The binder covered a mostly helical surface of a TraR/DksA family transcriptional regulator from Gammaproteobacteria, where exposed hydrophobic side chains lay among charged ones. Every structure and binding outcome described here was computed, not measured.

Target sequence: MPDRNAVRERLLAKRDELEERVRRIDRDLHKRDEPMSADFAEQVVEQENLDVLYSLEAEGRTELARVERALERIATDEYTVCSRCGKTIAPQRLEAIPHADTCIRCAD

Starting minibinder, 71 residues: GLPEEEIFERVVDYLDEDDNVKVPTIRFYLVGGRLTARAELAGDDADDAAVRDRAERIAERLLRRFRRRFR

Computed backbone of the complex, before any changes:
Amino acid sequence: MPDRNAVRERLLAKRDELEERVRRIDRDLHKRDEPMSADFAEQVVEQENLDVLYSLEAEGRTELARVERALERIATDEYTVCSRCGKTIAPQRLEAIPHADTCIRCAD
Amino acid sequence: GLPEEEIFERVVDYLDEDDNVKVPTIRFYLVGGRLTARAELAGDDADDAAVRDRAERIAERLLRRFRRRFR
Repeated sequence: MPDRNAVRERLLAKRDELEERVRRIDRDLHKRDEPMSADFAEQVVEQENLDVLYSLEAEGRTELARVERALERIATDEYTVCSRCGKTIAPQRLEAIPHADTCIRCAD
Repeated sequence: GLPEEEIFERVVDYLDEDDNVKVPTIRFYLVGGRLTARAELAGDDADDAAVRDRAERIAERLLRRFRRRFR
């Protein structure tokens, strides 16, 4: 079983990292304060870039929620239990992906 | 060309044909406003063509997912 305090520290570091990445993406979204180009082709590219940034921001927030749930799962002694099948999550998976809540066979 | 700036990363694991765990990191960059992805591997896996190929396919799948989310 991984050391509970060490795992918590890693999750908190991951939370801080994800918060910073989401913040950076949000900053890039607000760069649109500049006037949009009058060229229709450039407008299409600019909109596609915004769509991608929205996608990545949403993914970052999803990952952040997983980190927060993992912290709670430590507190309830569920950290090592796959939320889909109930089997133990392999230690090497949790070392690489501290916020994993499923075993590798249940992960999508 | 424009500078590459990493904007996101995601660690992914998978089981190879022998049930060995592989753990690529997928890094996402904006280059000239276009999203690209690269798979990063550590140690001997970086030199294994089968592992690199599988990791690049995972990177491409994730990239397509992010591009299509707002079609």

The binder's first strand ran across this surface. Its Phe8 rested on target Leu56, Glu59 and Gly60, while its Val11, Asp13 and Leu15 reached a second patch around target Ile97 and Ile104. The end of the binder's helix and the loop after it covered target Ser55.

## Variant 1

The predicted outcome of Phe8Tyr + Glu9Phe + Leu30Ala + Phe66Leu was a large improvement in binding. Binder Tyr8 kept the old ring's contacts, reached target Leu18 and Arg21, and hydrogen-bonded to target Glu63 and the Gly60 backbone. Binder Phe9 lay against target Glu17 and Arg21, probably relieving repulsion from Glu17. Binder Ala30 gave up only a marginal contact, and Leu66 stayed on target Ser55, Leu56 and Glu59. No change could be credited alone, and all four were carried forward as the running best.

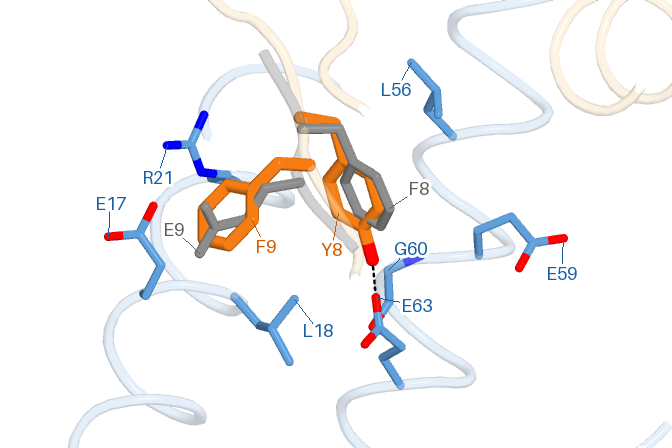
Phe8Tyr and Glu9Phe near target Glu17, Arg21, Leu56 and Glu63, with old side chains gray, new ones orange and target residues blue. Only one of the repeated predictions is pictured each time, with dashes for its possible hydrogen bonds; the text goes by what most predictions agree on, which may be fewer bonds.

## Variant 2

The verdict on Glu6Asp + Asp13Asn + Phe28Ile + Arg67Asn was greatly reduced predicted binding. No reliable complex emerged. Binder Glu6 and Asp13 had formed salt bridges with target Arg21 and Arg93, which a shorter acid and a neutral amide may have weakened. Binder Phe28 and Arg67 had covered target Leu56 and Val52.

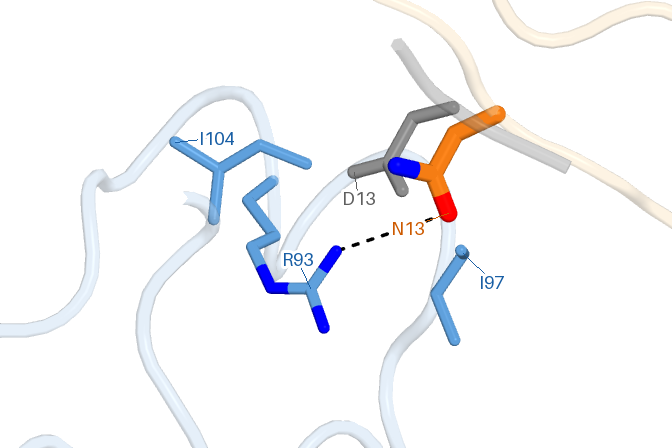
Asp13Asn beside target Arg93, Ile97 and Ile104.

## Variant 3

With Ile7Met + Phe9Tyr + Arg10Val + Leu66Ile, modelled binding deteriorated sharply relative to the running best. Binder Met7 left target Ile25 and Leu53, binder Val10 lost the salt bridge to target Glu59, and binder Ile66 lost the backbone hydrogen bond to target Ser55. Although binder Tyr9 gained a hydrogen bond to target Glu17, its neighbor Tyr8 shifted toward target Ile25 and Asp28, suggesting that the strand had slipped.

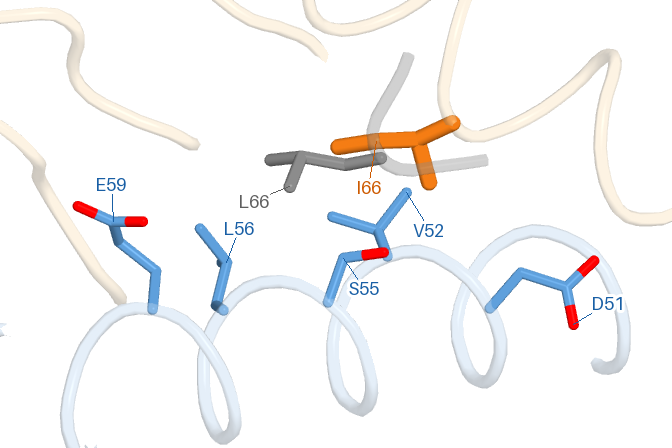
Leu66Ile beside target Val52, Ser55, Leu56 and Glu59.

## Variant 4

The computed outcome of Phe9Leu + Leu15Asn was a large loss of target engagement. The binder could not be placed with confidence. Its Phe9 had covered target Glu17 and Arg21, and its Leu15 target Ile104 and Arg105, so the first strand plausibly lost nonpolar packing at both patches.

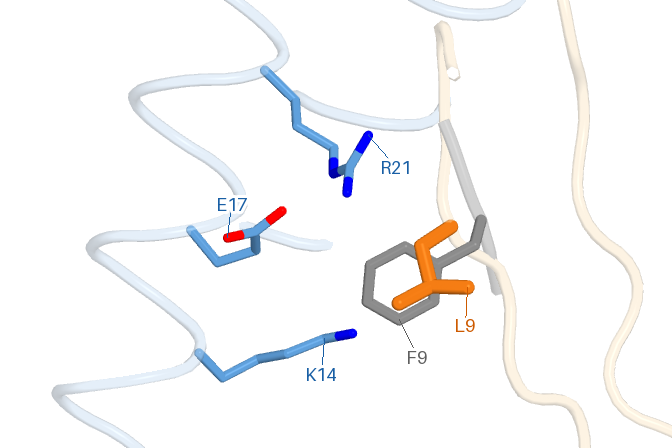
Phe9Leu, overlaid on the earlier design's pose, near target Lys14, Glu17 and Arg21.

## Variant 5

The verdict on Phe9Glu + Val11Pro was reduced predicted binding. Binder Glu9 again put a negative charge beside target Glu17. Binder Pro11 kept valine's contact with target Ile97, but proline lacks a backbone amide hydrogen and suits strands poorly. Either change could have been responsible.

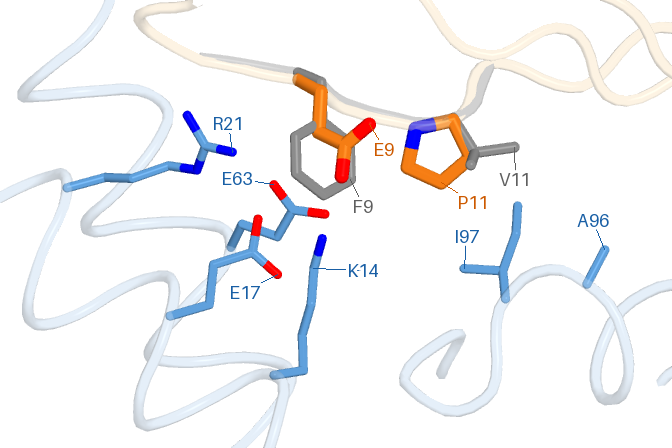
Phe9Glu and Val11Pro near target Glu17, Arg21, Ala96 and Ile97.

## Variant 6

For Glu6Tyr + Tyr8Leu + Asp19Ala + Arg67Lys, expected binding fell far below the running best. No dependable pose was found. The changes removed the acids paired with target Arg21 and Arg105, along with the ring and hydroxyl that had reached target Glu63.

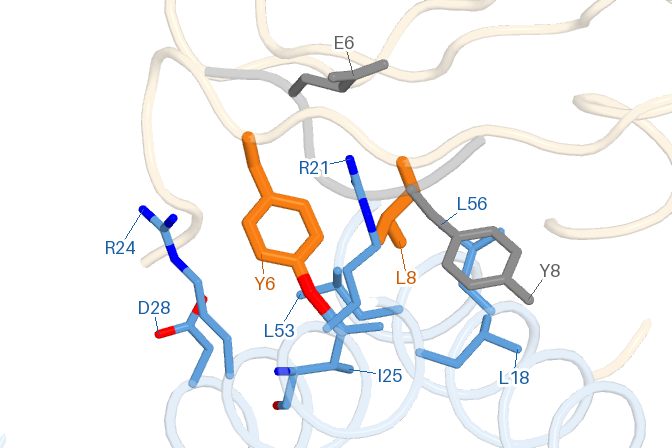
Tyr8Leu and Glu6Tyr near target Leu18, Arg21, Arg24 and Leu56.

## Variant 7

The predicted outcome of Leu15Met + Asp19Glu was a large loss of binding. Yet binder Met15 still lay on target Ile104 and Arg105, and Glu19, on the binder's second strand, still paired with that arginine. The contacts did not explain the result.

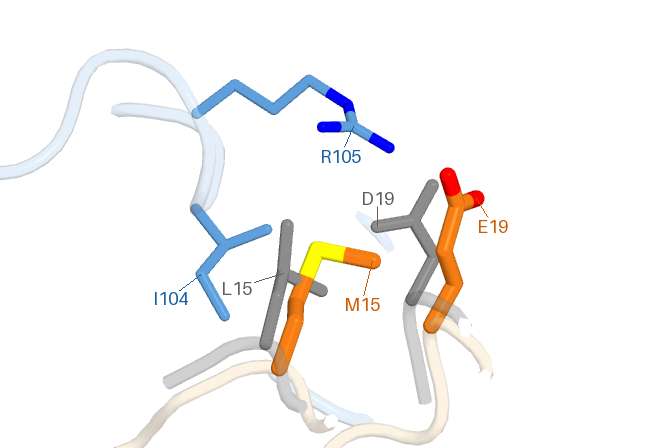
Leu15Met and Asp19Glu beside target Ile104 and Arg105.

## Variant 8

The verdict on Phe9Val + Asp19Arg + Arg69Gln + Phe70Leu was much weaker modelled binding. The binder's placement became uncertain. Its Asp19 had paired with target Arg105, which would probably repel an arginine. The other changes removed the binder's aromatic rings at positions 9 and 70 and a charge that had met target Glu59.

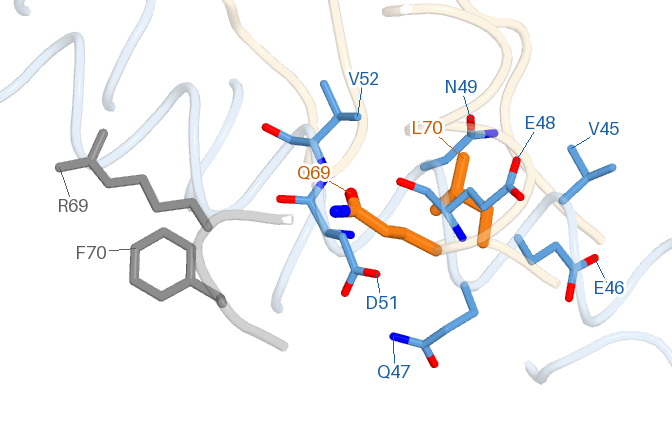
Arg69Gln and Phe70Leu, overlaid on the earlier design's pose, with target Glu48, Asn49, Asp51 and Val52.

## Variant 9

With Tyr8His + Arg65Leu, predicted binding deteriorated steeply against the running best. No convincing complex formed. Histidine, smaller and more polar than tyrosine, may have failed to span the site between target Leu18 and Glu63. Leucine in the binder's helix could not replace Arg65's salt bridge to target Glu59.

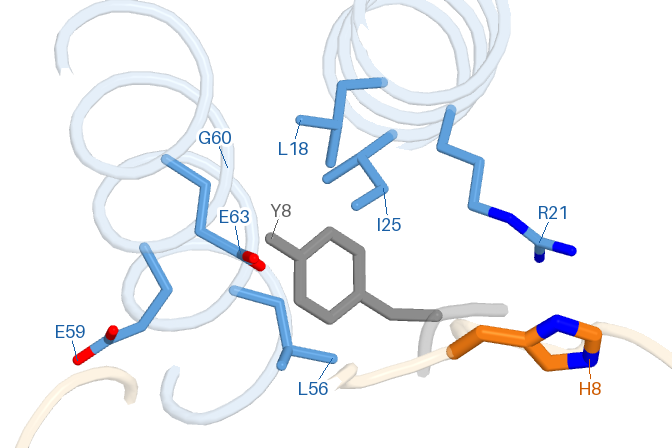
Tyr8His, overlaid on the earlier design's pose, among target Leu18, Leu56, Gly60 and Glu63.

## Variant 10

The computed outcome of Asp13Glu + Val23Leu was a large loss of engagement. Binder Glu13 kept the salt bridge to target Arg93 but left Ile97, while Leu23, in a binder loop, stayed on target Ala96. Binder Tyr8 also lost target Leu18, so the longer side chains may have nudged the binder out of position.

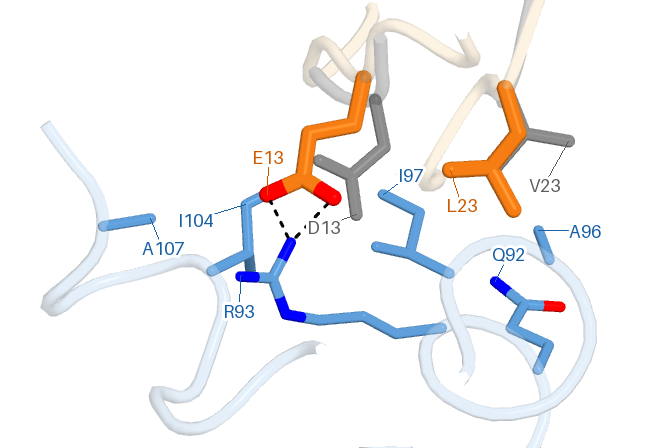
Asp13Glu and Val23Leu near target Arg93, Ala96, Ile97 and Ile104.

## Variant 11

The verdict on Asp19Ala + Phe70Gly was greatly reduced predicted binding. Binder Ala19 could not pair with target Arg105, and Gly70 in the terminal loop only grazed the target, where the ring had covered Tyr54 and Ser55. Binder Tyr8 also lost packing against target Leu18 and Glu59.

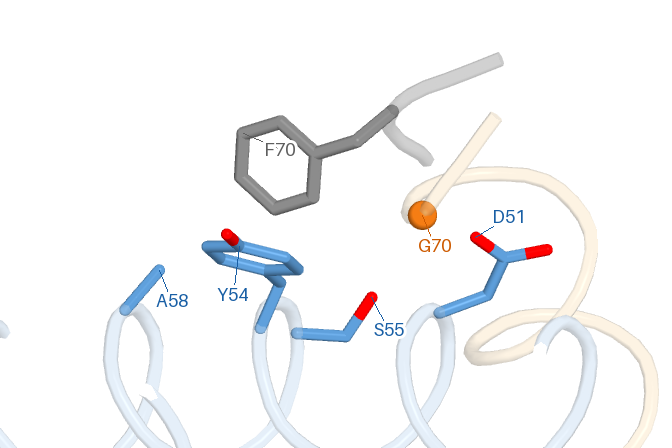
Phe70Gly beside target Asp51, Tyr54 and Ser55.

## Variant 12

For Tyr8Phe + Leu15Ile + Asp19Ser + Leu63Asn, modelled binding dropped far below the running best. With no trustworthy pose, only the old contacts offered clues. The binder had given up its Tyr8 hydroxyl, the charge facing target Arg105, and a helix leucine that rested on target Val52.

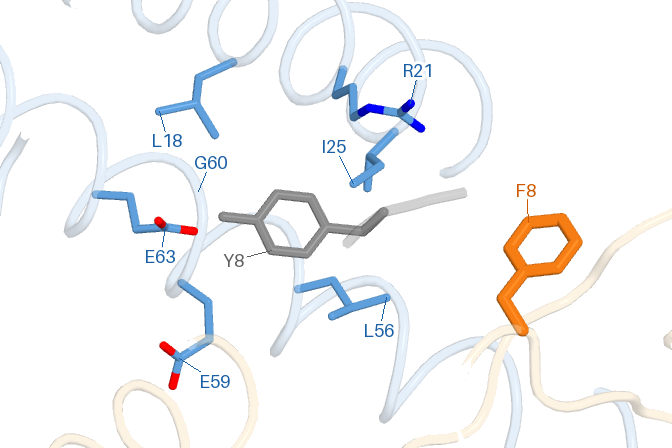
Tyr8Phe, overlaid on the earlier design's pose, among target Leu56, Gly60 and Glu63.

## Variant 13

The expected outcome of Tyr14Arg + Arg71Met was a large loss of binding. The complex could not be modelled reliably. Binder Arg71 had formed a salt bridge with target Asp51, which methionine cannot do. Binder Tyr14 had only brushed target Ile104, so its contacts said little.

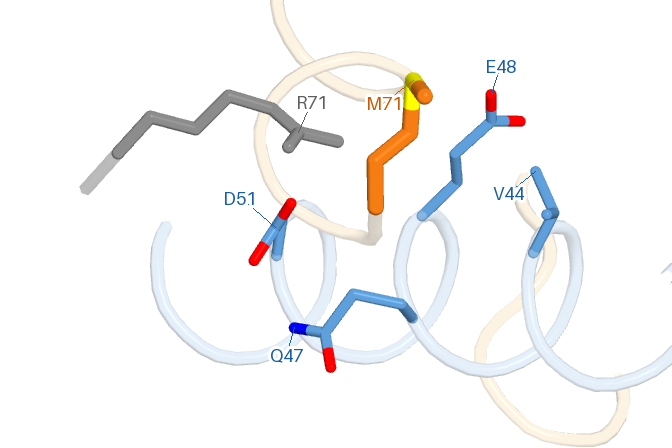
Arg71Met, overlaid on the earlier design's pose, near target Gln47, Glu48 and Asp51.

## Variant 14

The verdict on Arg10Leu + Asp13Ser + Gly33Val + Phe70Met was much weaker computed binding. No credible pose emerged. The first strand lost the charges that had paired with target Glu59 and Arg93. Valine may also have strained the binder loop where Gly33 had made a backbone hydrogen bond to target Asn49.

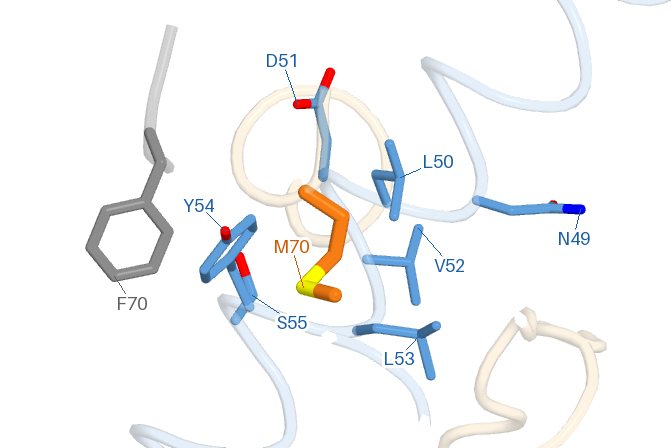
Phe70Met, overlaid on the earlier design's pose, near target Asp51, Tyr54 and Ser55.

## Variant 15

With Phe9Met + Phe28Leu, predicted binding deteriorated greatly relative to the running best. Binder Met9 made a backbone hydrogen bond to target Arg21 but lacked the ring's packing, while Leu28, on the binder's third strand, still touched target Leu56. Binder Ile7 and Tyr8 both lost contacts, suggesting that one or both rings had helped seat the first strand.

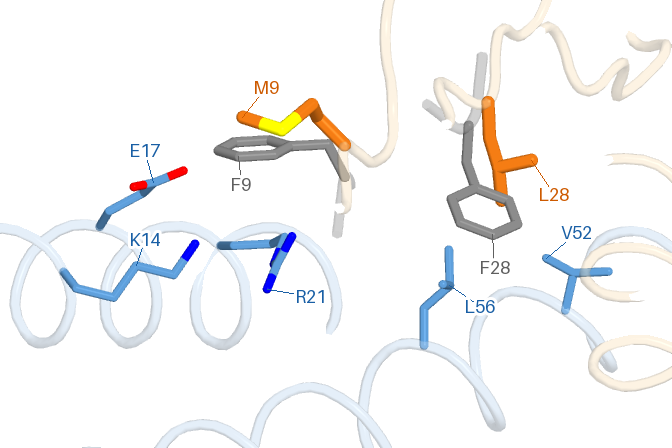
Phe9Met and Phe28Leu near target Glu17, Arg21, Val52 and Leu56.

## Variant 16

The modelled outcome of Val23Ile + Phe28Met + Arg69His + Arg71Asp was a large loss of engagement. Binder Ile23 and Met28 stayed on target Ala96 and Leu56, but the terminal loop lost its salt bridges to target Glu59 and Asp51. The disturbance seemed to spread, since binder Glu6, Ile7 and Tyr8 also lost contacts.

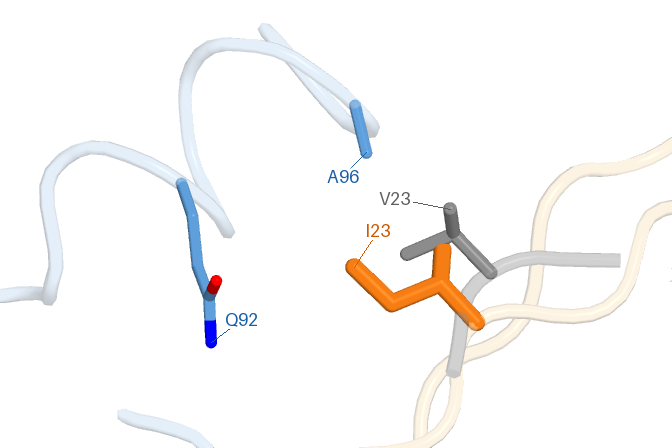
Val23Ile beside target Gln92 and Ala96.

## Variant 17

The verdict on Ile7Phe + Arg10Gln + Leu66Val + Arg69Gln was sharply reduced predicted binding. The binder found no well-defined position. Both replaced arginines had paired with target Glu59. Phenylalanine may also have crowded target Ile25 and Leu53, and valine may have fallen short of target Leu56.

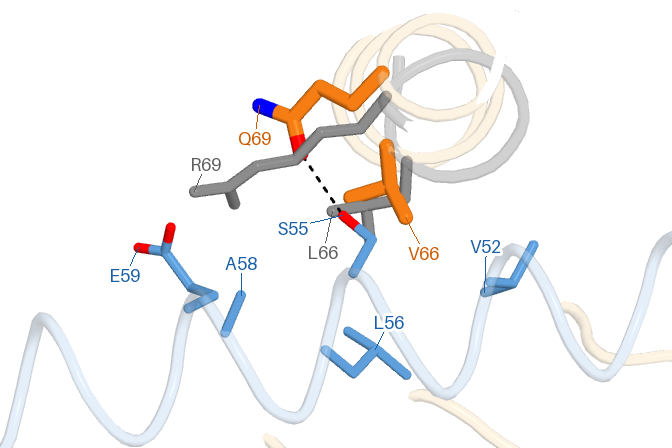
Leu66Val and Arg69Gln near target Ser55, Leu56 and Glu59.

## Variant 18

With Leu35Ile + Phe70His, predicted binding improved relative to the running best. Ile35, on the binder's fourth strand, kept leucine's backbone hydrogen bond to target Asn49 and its packing against Asn49, Val52 and Leu53. Binder His70 made no lasting contact, and binder Arg69 lost its salt bridge to target Glu59. The contacts did not account for the gain. Both changes were carried forward in the new running best.

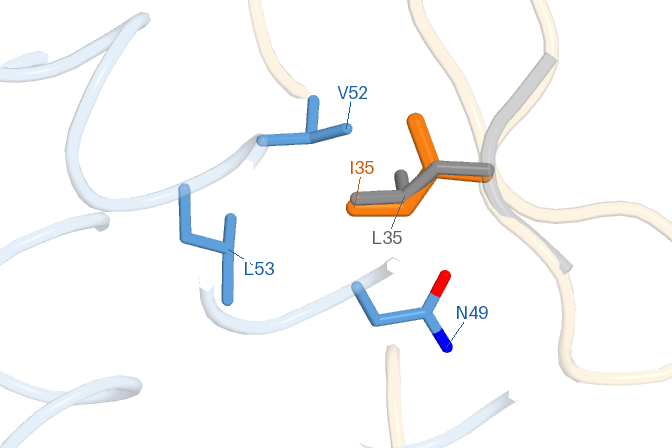
Leu35Ile beside target Asn49, Val52 and Leu53.

## Variant 19

The computed outcome of Leu15Glu + Asp19Glu + Phe28Tyr + Ile35Val was a loss of binding. Neither new glutamate held target Arg105, and the smaller binder Val35 no longer packed against target Asn49 or Leu53. Binder Tyr28 stayed on target Leu56. Gains elsewhere, including a restored bridge from binder Arg69 to target Glu59, apparently did not compensate.

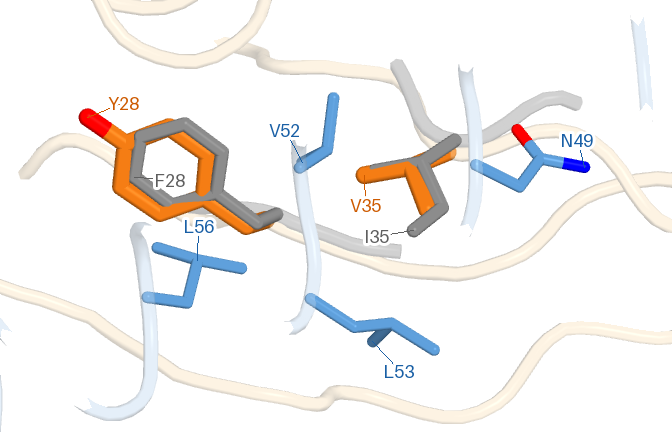
Ile35Val and Phe28Tyr near target Asn49, Val52, Leu53 and Leu56.

## What the target wants from a binder

The best design overall was variant 18, which carried Phe8Tyr + Glu9Phe + Leu30Ala + Leu35Ile + Phe66Leu + Phe70His. Its interface was modelled with confidence, and it was predicted to bind far better than the starting design.

Final sequence: GLPEEEIYFRVVDYLDEDDNVKVPTIRFYAVGGRITARAELAGDDADDAAVRDRAERIAERLLRRLRRRHR

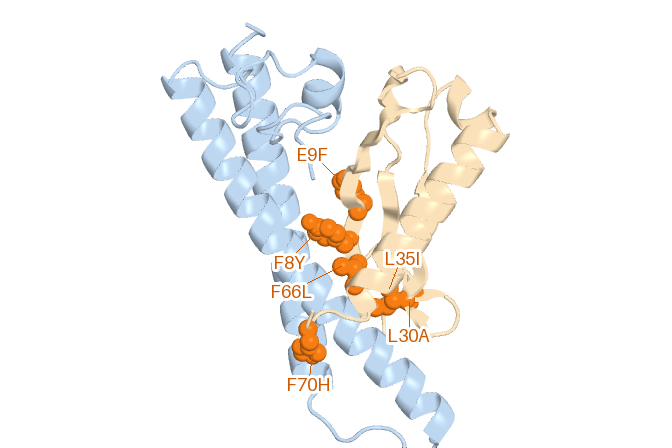
The final complex, with the target pale blue, the binder pale orange and side chains that differ from the start as orange spheres.

Because every variant combined changes, the preferences of single positions remained inferences. The predictions favored an interface built on the binder's first strand, with isoleucine at 7 against target Ile25 and Leu53, tyrosine at 8 lying on target Leu56 and hydrogen-bonding to Glu63, and phenylalanine at 9 over target Glu17 and Arg21. They also favored closely fitting nonpolar side chains around it. Binder Phe28, Ile35, Leu63 and Leu66 covered the target helix from Val52 to Leu56, and binder Val11, Leu15 and Val23 covered target Ile97, Ile104 and Ala96.

At the edges, the favored designs matched charges, with binder Glu6, Asp13 and Asp19 facing target Arg21, Arg93 and Arg105, and binder Arg10, Arg34 and Arg69 facing target Glu59, Glu48 and Asp51. Packing by binder position 70 appeared dispensable. The predictions argued against placing an acid beside target Glu17, removing or reversing the paired charges, and replacing binder Tyr8 or Phe9. Even conservative lengthening at binder positions 13, 15, 19 and 23 was disfavored in the combinations tried.